Q: What is the target?

A: It is a KH domain of heterogeneous nuclear RNP K-like protein 2 from Vanderwaltozyma polyspora.

Q: The target sequence is: EFKSIVKIPEAYVGAIVGRQGNRIANLRKYSKTKIVIEKRASEVSDDAERIFEIISNDIKNVELAESML

The starting 76-residue minibinder is: PTFAELVRSMKSDLRRMVREGRSKDAIEARMRERARGIAEEILPNGTQEEREGLVDNLMAVAELQKHRALKALANQ

Structure prediction before any mutation:
Amino acid sequence: EFKSIVKIPEAYVGAIVGRQGNRIANLRKYSKTKIVIEKRASEVSDDAERIFEIISNDIKNVELAESML
Amino acid sequence: PTFAELVRSMKSDLRRMVREGRSKDAIEARMRERARGIAEEILPNGTQEEREGLVDNLMAVAELQKHRALKALANQ
Repeated sequence: EFKSIVKIPEAYVGAIVGRQGNRIANLRKYSKTKIVIEKRASEVSDDAERIFEIISNDIKNVELAESML
Repeated sequence: PTFAELVRSMKSDLRRMVREGRSKDAIEARMRERARGIAEEILPNGTQEEREGLVDNLMAVAELQKHRALKALANQ
């Protein structure tokens, strides 16, 4: 099992996830990856970073998802 | 080329344009051009909605990549 960690600035998490999660759902589908998004405290600055963990049994799938983050 | 290779190439164009000091509008137009090309190559038999969705994802990628490129430039 291959894993990768990507840190996304809080200001961009909404854009990456998309309205109702549509963009992250598409990313999971296109890349065939599991993507786990760190839960943050209720108050965070826009400069804080959110951890996205990318998981797959195929390294090429992880690399694809990484390219999109 | 693979999907990942196409996206990395788009990001490379973006990083270069940031280093060159190209305008926000020029970068956006180039990224949209690259994103549309990628969507057409990866989803040739997809619906227009599916291709537009991929373009939307790729433009979000571009905005984040632009932020990173500007931050890296500021740290040099």

Where do they meet?

A: The site is mostly helical. The binder's first helix rests on target Leu64, Ser67 and Met68, while its third runs from target Tyr30 and Arg23 toward Tyr12 and a strand carrying Lys7 to Pro9. All structures and binding outcomes here are computed, not measured.

Q: Hypothetically, would Arg68Tyr make this binder worse at binding the target or better?

A: Far better, by prediction. Binder Arg68, on the third helix, hydrogen-bonds to the backbone of target Lys7 and Leu69. Tyrosine keeps the first bond and packs against target Pro9. Aromatic rings sit well against proline, which may explain the gain. This variant becomes the running best.

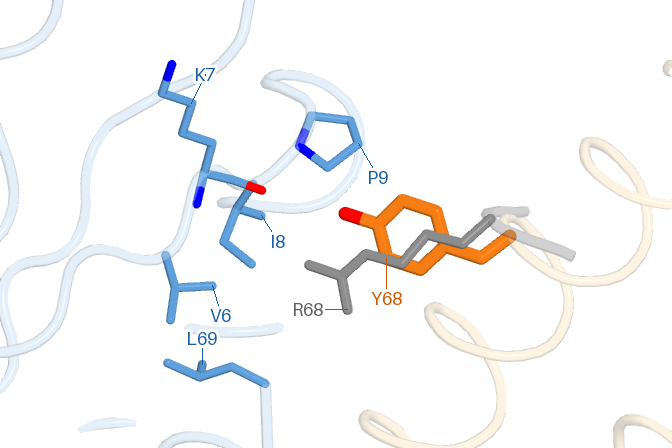
Arg68Tyr is shown with the old side chain gray, the new one orange, and target Val6, Lys7, Ile8, Pro9 and Leu69 blue. The close-ups each come from a single predicted structure, whose polar contacts are dashed; the text follows the consensus of the predictions, so the two can differ.

Q: True or false: relative to the running best, Asp56Ala+Glu63Met would favor binding.

A: False; it is predicted to disfavor binding heavily. On the third helix, Met63 packs against target Tyr12, which glutamate only grazes, but Ala56 gives up a salt bridge to target Arg23. Losing that charge pair may outweigh the added packing, though the two effects are not separated.

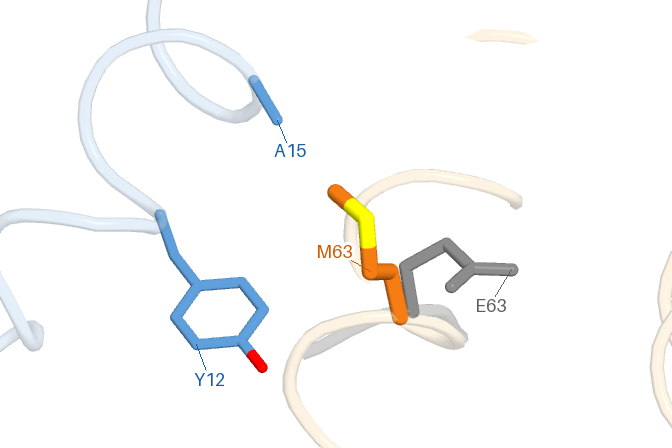
Glu63Met is shown beside target Tyr12 and Ala15.

Q: Is the Leu64Glu+Tyr68Glu variant a stronger binder than the running best?

A: No, it is modelled as far weaker. Binder Leu64 and Tyr68 together cover target Pro9 and Tyr12. With glutamates there, the binder sits differently: Glu64 pairs with target Arg40, and Glu68 finds no lasting partner. Charged groups probably suit this nonpolar patch poorly.

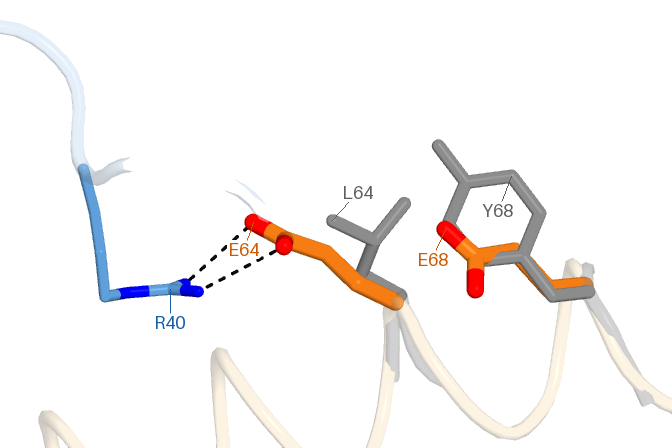
Leu64Glu+Tyr68Glu is shown near target Arg40, with the earlier binder overlaid on the variant.

Q: True or false: the Gly53Ser variant binds less tightly than the running best.

A: True, much less tightly in the prediction. Gly53, on the third helix, skims target Asn26 and Tyr30. Serine hydrogen-bonds to that asparagine, but binder Asp56 loses its salt bridge and binder Asn57 leaves target Tyr30. The new bond seems to come at its neighbors' expense.

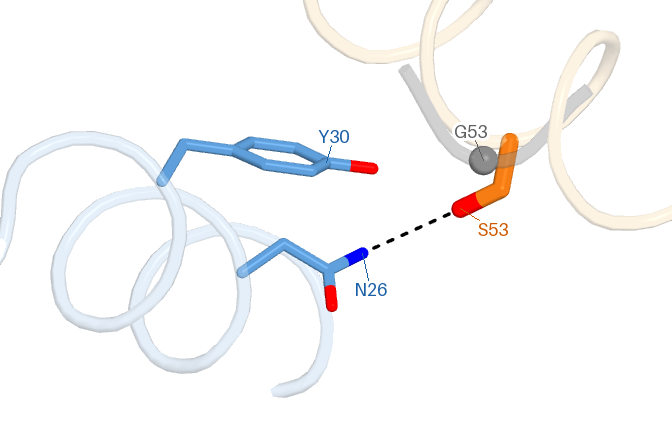
Gly53Ser is shown beside target Asn26 and Tyr30.

Q: If Gly53Trp+Asn57Gln were made, would binding suffer?

A: Yes, predicted binding suffers badly. Trp53 lies against target Asn26 and Gln57 hydrogen-bonds to target Arg23, yet binder Ala4 and Val7 lose their packing against target Leu64 and Met68, respectively. The extra bulk may loosen the first helix's fit, though neither substitution can be blamed alone.

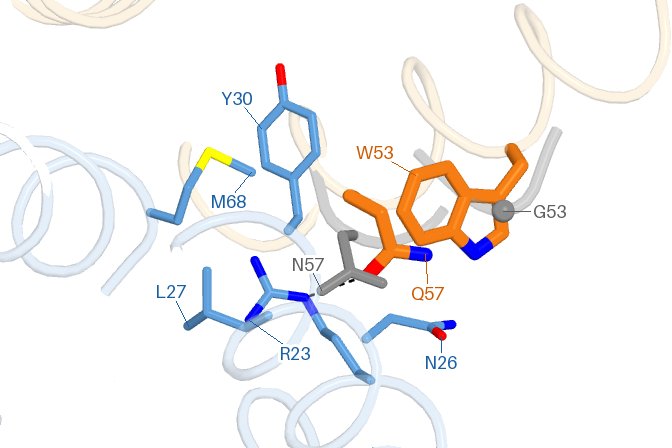
Gly53Trp+Asn57Gln is shown with target Arg23, Asn26, Leu27, Tyr30 and Met68.

Q: Will Ala60Gln+Glu63Trp let the binder engage the target more strongly?

A: No, it is expected to engage far less strongly. Binder Ala60 lightly brushes target Ala15, Ile16 and Arg23, and binder Glu63 lies by target Tyr12. Larger side chains might crowd this stretch, but the variant cannot be placed reliably, so no contacts confirm that.

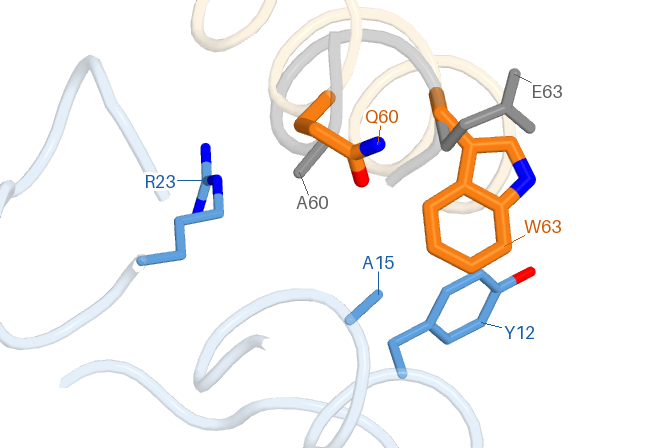
Ala60Gln+Glu63Trp is shown with target Tyr12, Ala15 and Arg23.

Q: Would Ile27Ala+Val61Ile make binding worse or better?

A: Much worse, as computed. Binder position 27, on the second helix, has no stable target contact either way, and position 61 meets target Met68 as valine or isoleucine. Elsewhere, binder Val7 leaves that methionine and the binder's Asp56 salt bridge disappears. Altered packing within the binder could be responsible; the local contacts do not explain it.

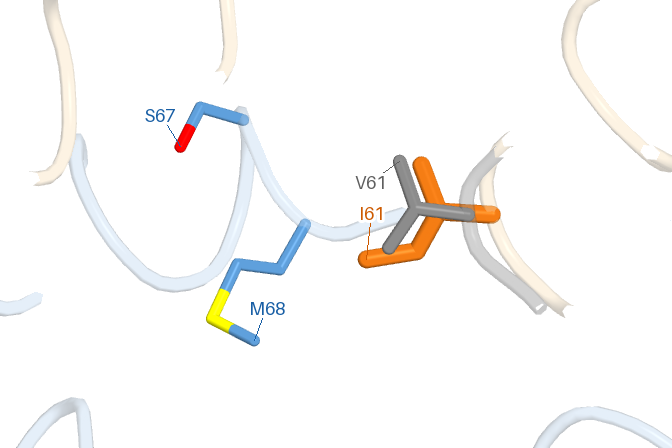
Val61Ile is shown beside target Ser67 and Met68.

Q: True or false: Leu43Asn would favor binding over the running best.

A: False; the prediction is that it disfavors binding. This binder loop position goes from no lasting contact to a hydrogen bond with target Tyr30. However, binder Leu54 loses its backbone bond to that tyrosine, Asn57 stops packing against it, and Tyr68 loses its bond to target Lys7. New bonds to target Asn26 apparently do not compensate.

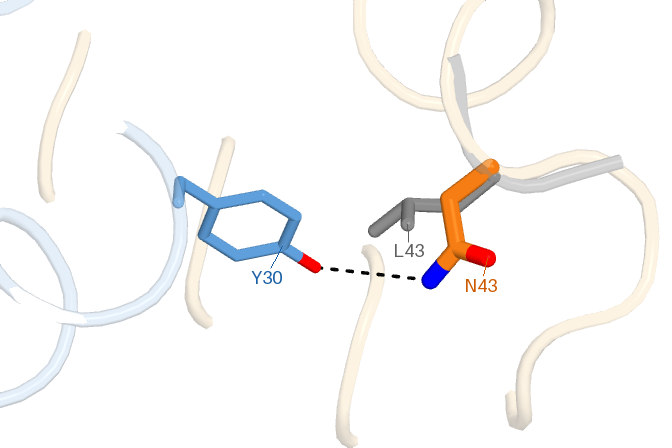
Leu43Asn is shown beside target Tyr30.

Q: Is the Gly53Leu variant a stronger binder than the running best?

A: No, it is predicted to be far weaker, with no dependable bound arrangement. Glycine lets the helix approach target Asn26 and Tyr30 closely, and a branched side chain plausibly lacks room there. The running best still carries only Arg68Tyr.

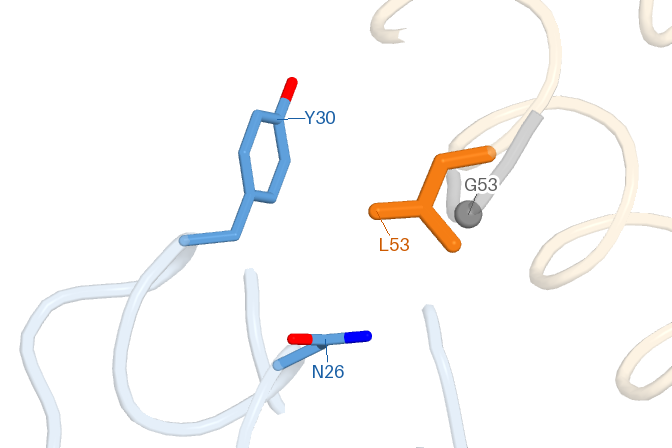
Gly53Leu is shown beside target Asn26 and Tyr30.

Q: True or false: Ala60Gly+Tyr68Phe binds less tightly than the running best.

A: True, modelled binding is far weaker, and the binder's placement is uncertain. Phenylalanine keeps a ring that could cover target Pro9 but lacks tyrosine's hydrogen-bonding hydroxyl. Glycine removes the methyl group near target Ala15 and tends to destabilize helices. Either could matter.

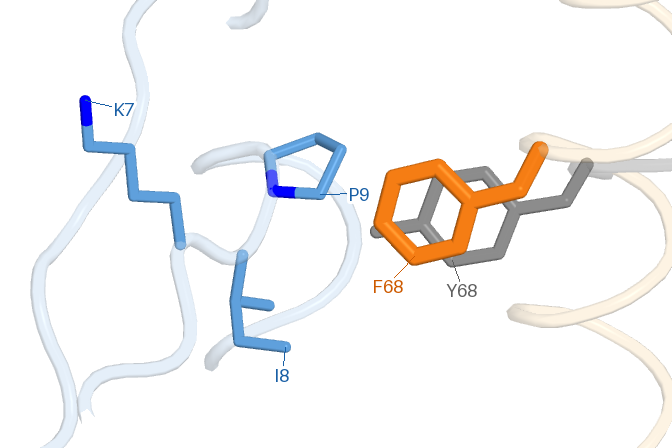
Tyr68Phe is shown with target Lys7, Ile8 and Pro9.

Q: If Glu63Leu+Gln65Asn were made, would binding suffer?

A: No, predicted binding improves. Leu63 packs against target Tyr12, and Asn65 just reaches target Leu69, where glutamine has no steady partner. Binder Leu64 also gains target Ile16 and Leu69. Leucine likely suits the aromatic ring better than glutamate does, but the credit belongs to the pair. Both join Arg68Tyr in the running best.

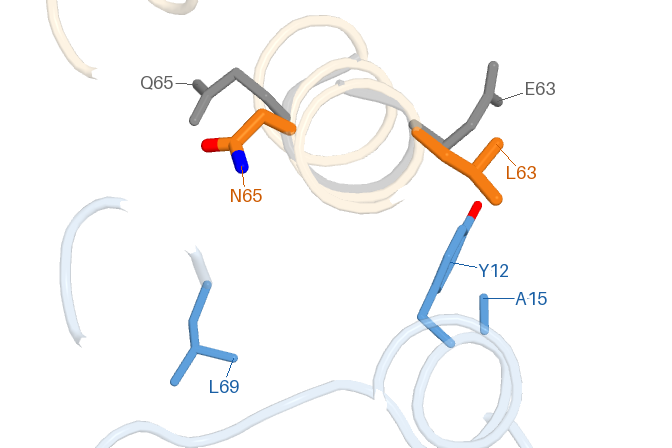
Glu63Leu+Gln65Asn is shown with target Tyr12, Ala15 and Leu69.

Q: Will Lys11Leu+Asn57Leu let the binder engage the target more strongly?

A: Yes, more strongly, according to the prediction. On the first helix, Leu11 gives up lysine's bond to the backbone of target Ser67 and hardly reaches it. Position 57 loses its bond to target Arg23's backbone and its contact with target Tyr30, but now nestles against target Arg23, Asn26 and Leu27. Binder Leu43 picks up the tyrosine. Broader packing plausibly repays the lost bonds, though neither substitution is isolated. Both are carried forward.

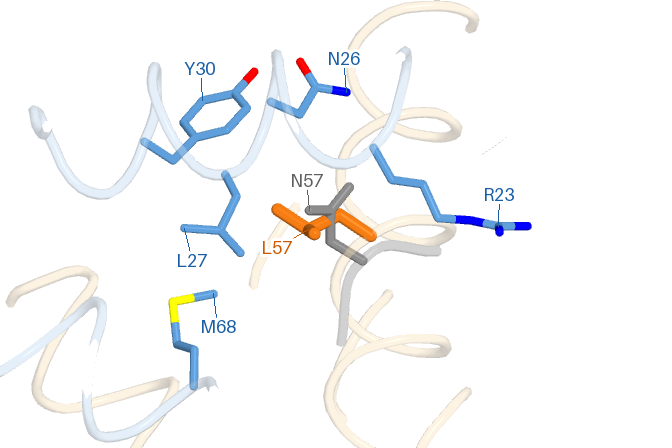
Asn57Leu is shown with target Arg23, Asn26, Leu27, Tyr30 and Met68.

Q: Hypothetically, would Asp56Tyr+Leu64Phe make binding worse or better?

A: Far worse, as modelled. Tyr56 hydrogen-bonds to target Arg23 but cannot form a salt bridge. Binder Leu64 fits among target Ile8, Tyr12, Ile16 and Leu69, whereas phenylalanine reaches only target Tyr12 and Ala15. The binder shifts, losing Leu63's packing and His67's hydrogen bond with target Tyr12. An oversized ring, the missing charge, or both may be the cause.

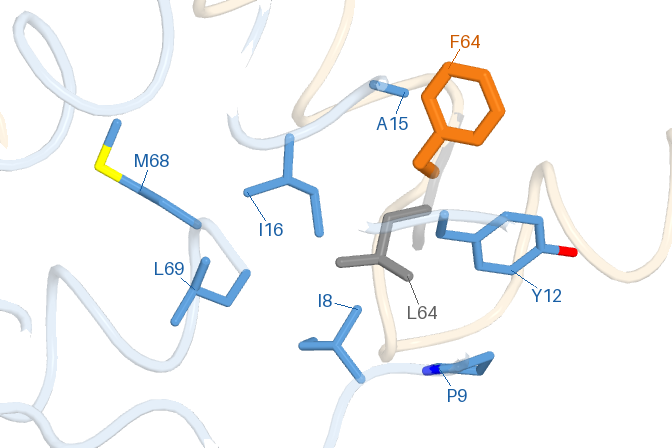
Leu64Phe is shown among target residues including Ile8, Tyr12, Ala15, Ile16 and Leu69.

Q: True or false: relative to the running best, Leu58Arg+Leu63Asp would favor binding.

A: False; it is expected to disfavor binding greatly. Binder Leu58 grazes target Met68, and binder Leu63 covers target Tyr12. Both become charged, which is probably costly beside nonpolar surfaces, but no reliable complex emerges to show which matters more.

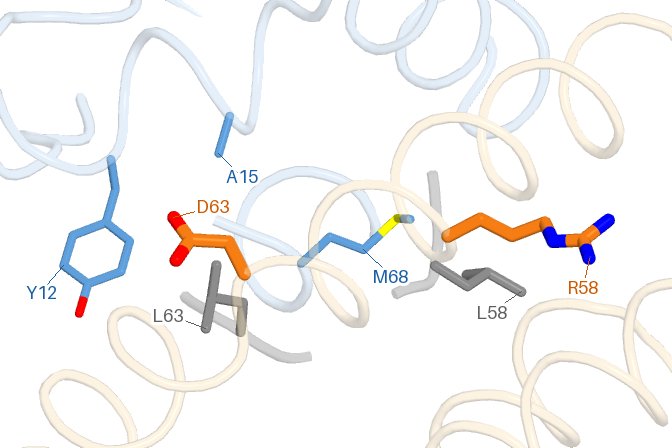
Leu58Arg+Leu63Asp is overlaid on the earlier design's placement, with target Tyr12, Ala15 and Met68.

Q: Is the Gly53Ser+Leu57Met variant a stronger binder than the running best?

A: No, the two are about equivalent by prediction. Ser53 keeps the backbone bond to target Asn26 and adds another hydrogen bond to it. Met57 retains leucine's partners and also reaches target Met68. Serine is costly alongside binder Asn57 but tolerated here, so its effect seems to depend on its surroundings. The running best is unchanged.

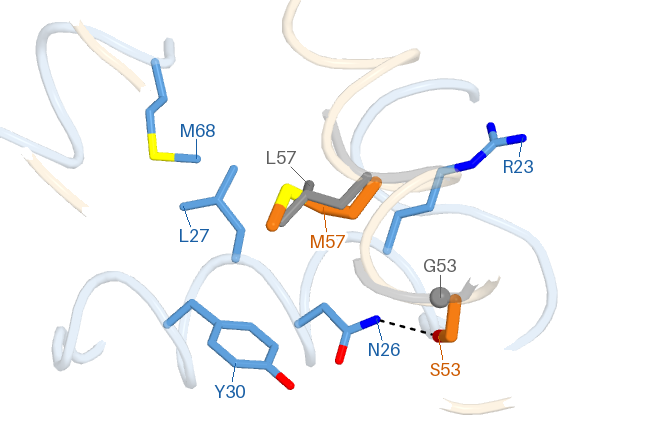
Gly53Ser+Leu57Met is shown with target Arg23, Asn26, Leu27, Tyr30 and Met68.

Q: True or false: the Phe3Tyr variant binds less tightly than the running best.

A: False; computed binding is roughly equal. At this first-helix position, either ring rests against target Tyr30 and Leu64, and the hydroxyl appears to add nothing. Phenylalanine stays.

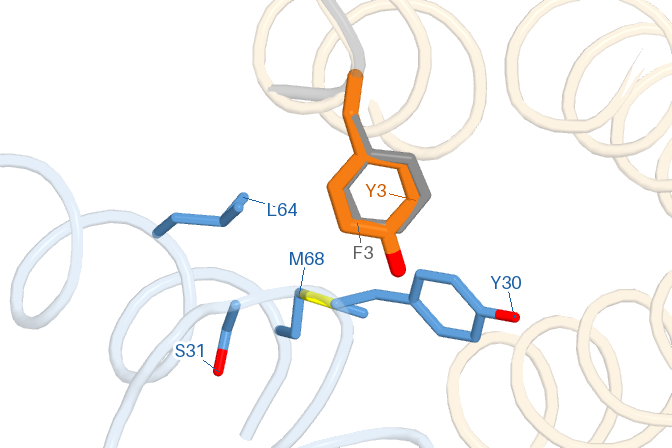
Phe3Tyr is shown with target Tyr30, Ser31, Leu64 and Met68.

Q: Which design is best overall?

A: It is Lys11Leu+Asn57Leu+Glu63Leu+Gln65Asn+Arg68Tyr, predicted to bind far better than the start, with a confidently modelled interface. Its sequence is: PTFAELVRSMLSDLRRMVREGRSKDAIEARMRERARGIAEEILPNGTQEEREGLVDLLMAVALLNKHYALKALANQ

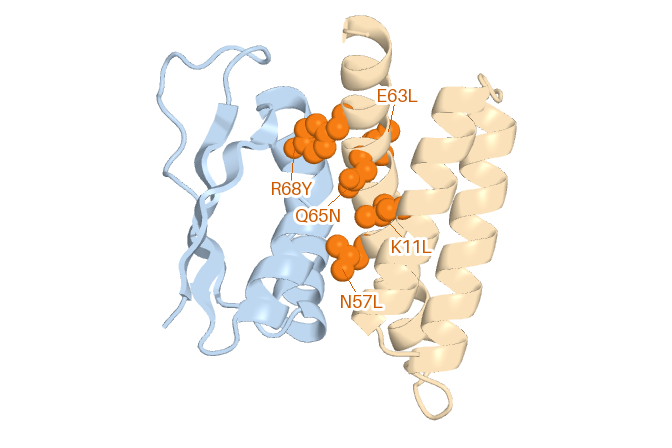
The whole complex is shown with the target pale blue, the binder pale orange, and side chains that differ from the start as orange spheres.

Q: What does this target want from a binder?

A: The predictions favor a largely nonpolar face on the third helix. Tyrosine at binder position 68, over target Pro9, is the one gain traced to a single substitution. Leucines suit position 64 among target Ile8, Tyr12, Ile16 and Leu69, position 63 against target Tyr12, and position 57 by target Leu27, where methionine also appears acceptable. Binder Val61 covers target Met68, and an aromatic ring at position 3 spans target Tyr30 and Leu64. Polar support comes from binder Asp56 pairing with target Arg23 and binder His67 bonding to target Tyr12.

They also favor keeping binder position 53 small and position 60 alanine. They disfavor variants that put charge on the nonpolar face, enlarge binder Leu64, replace binder Leu43 with asparagine or lose the salt bridge, although much of that evidence comes from paired substitutions. An added hydrogen bond is no assurance of better predicted binding when neighboring contacts give way.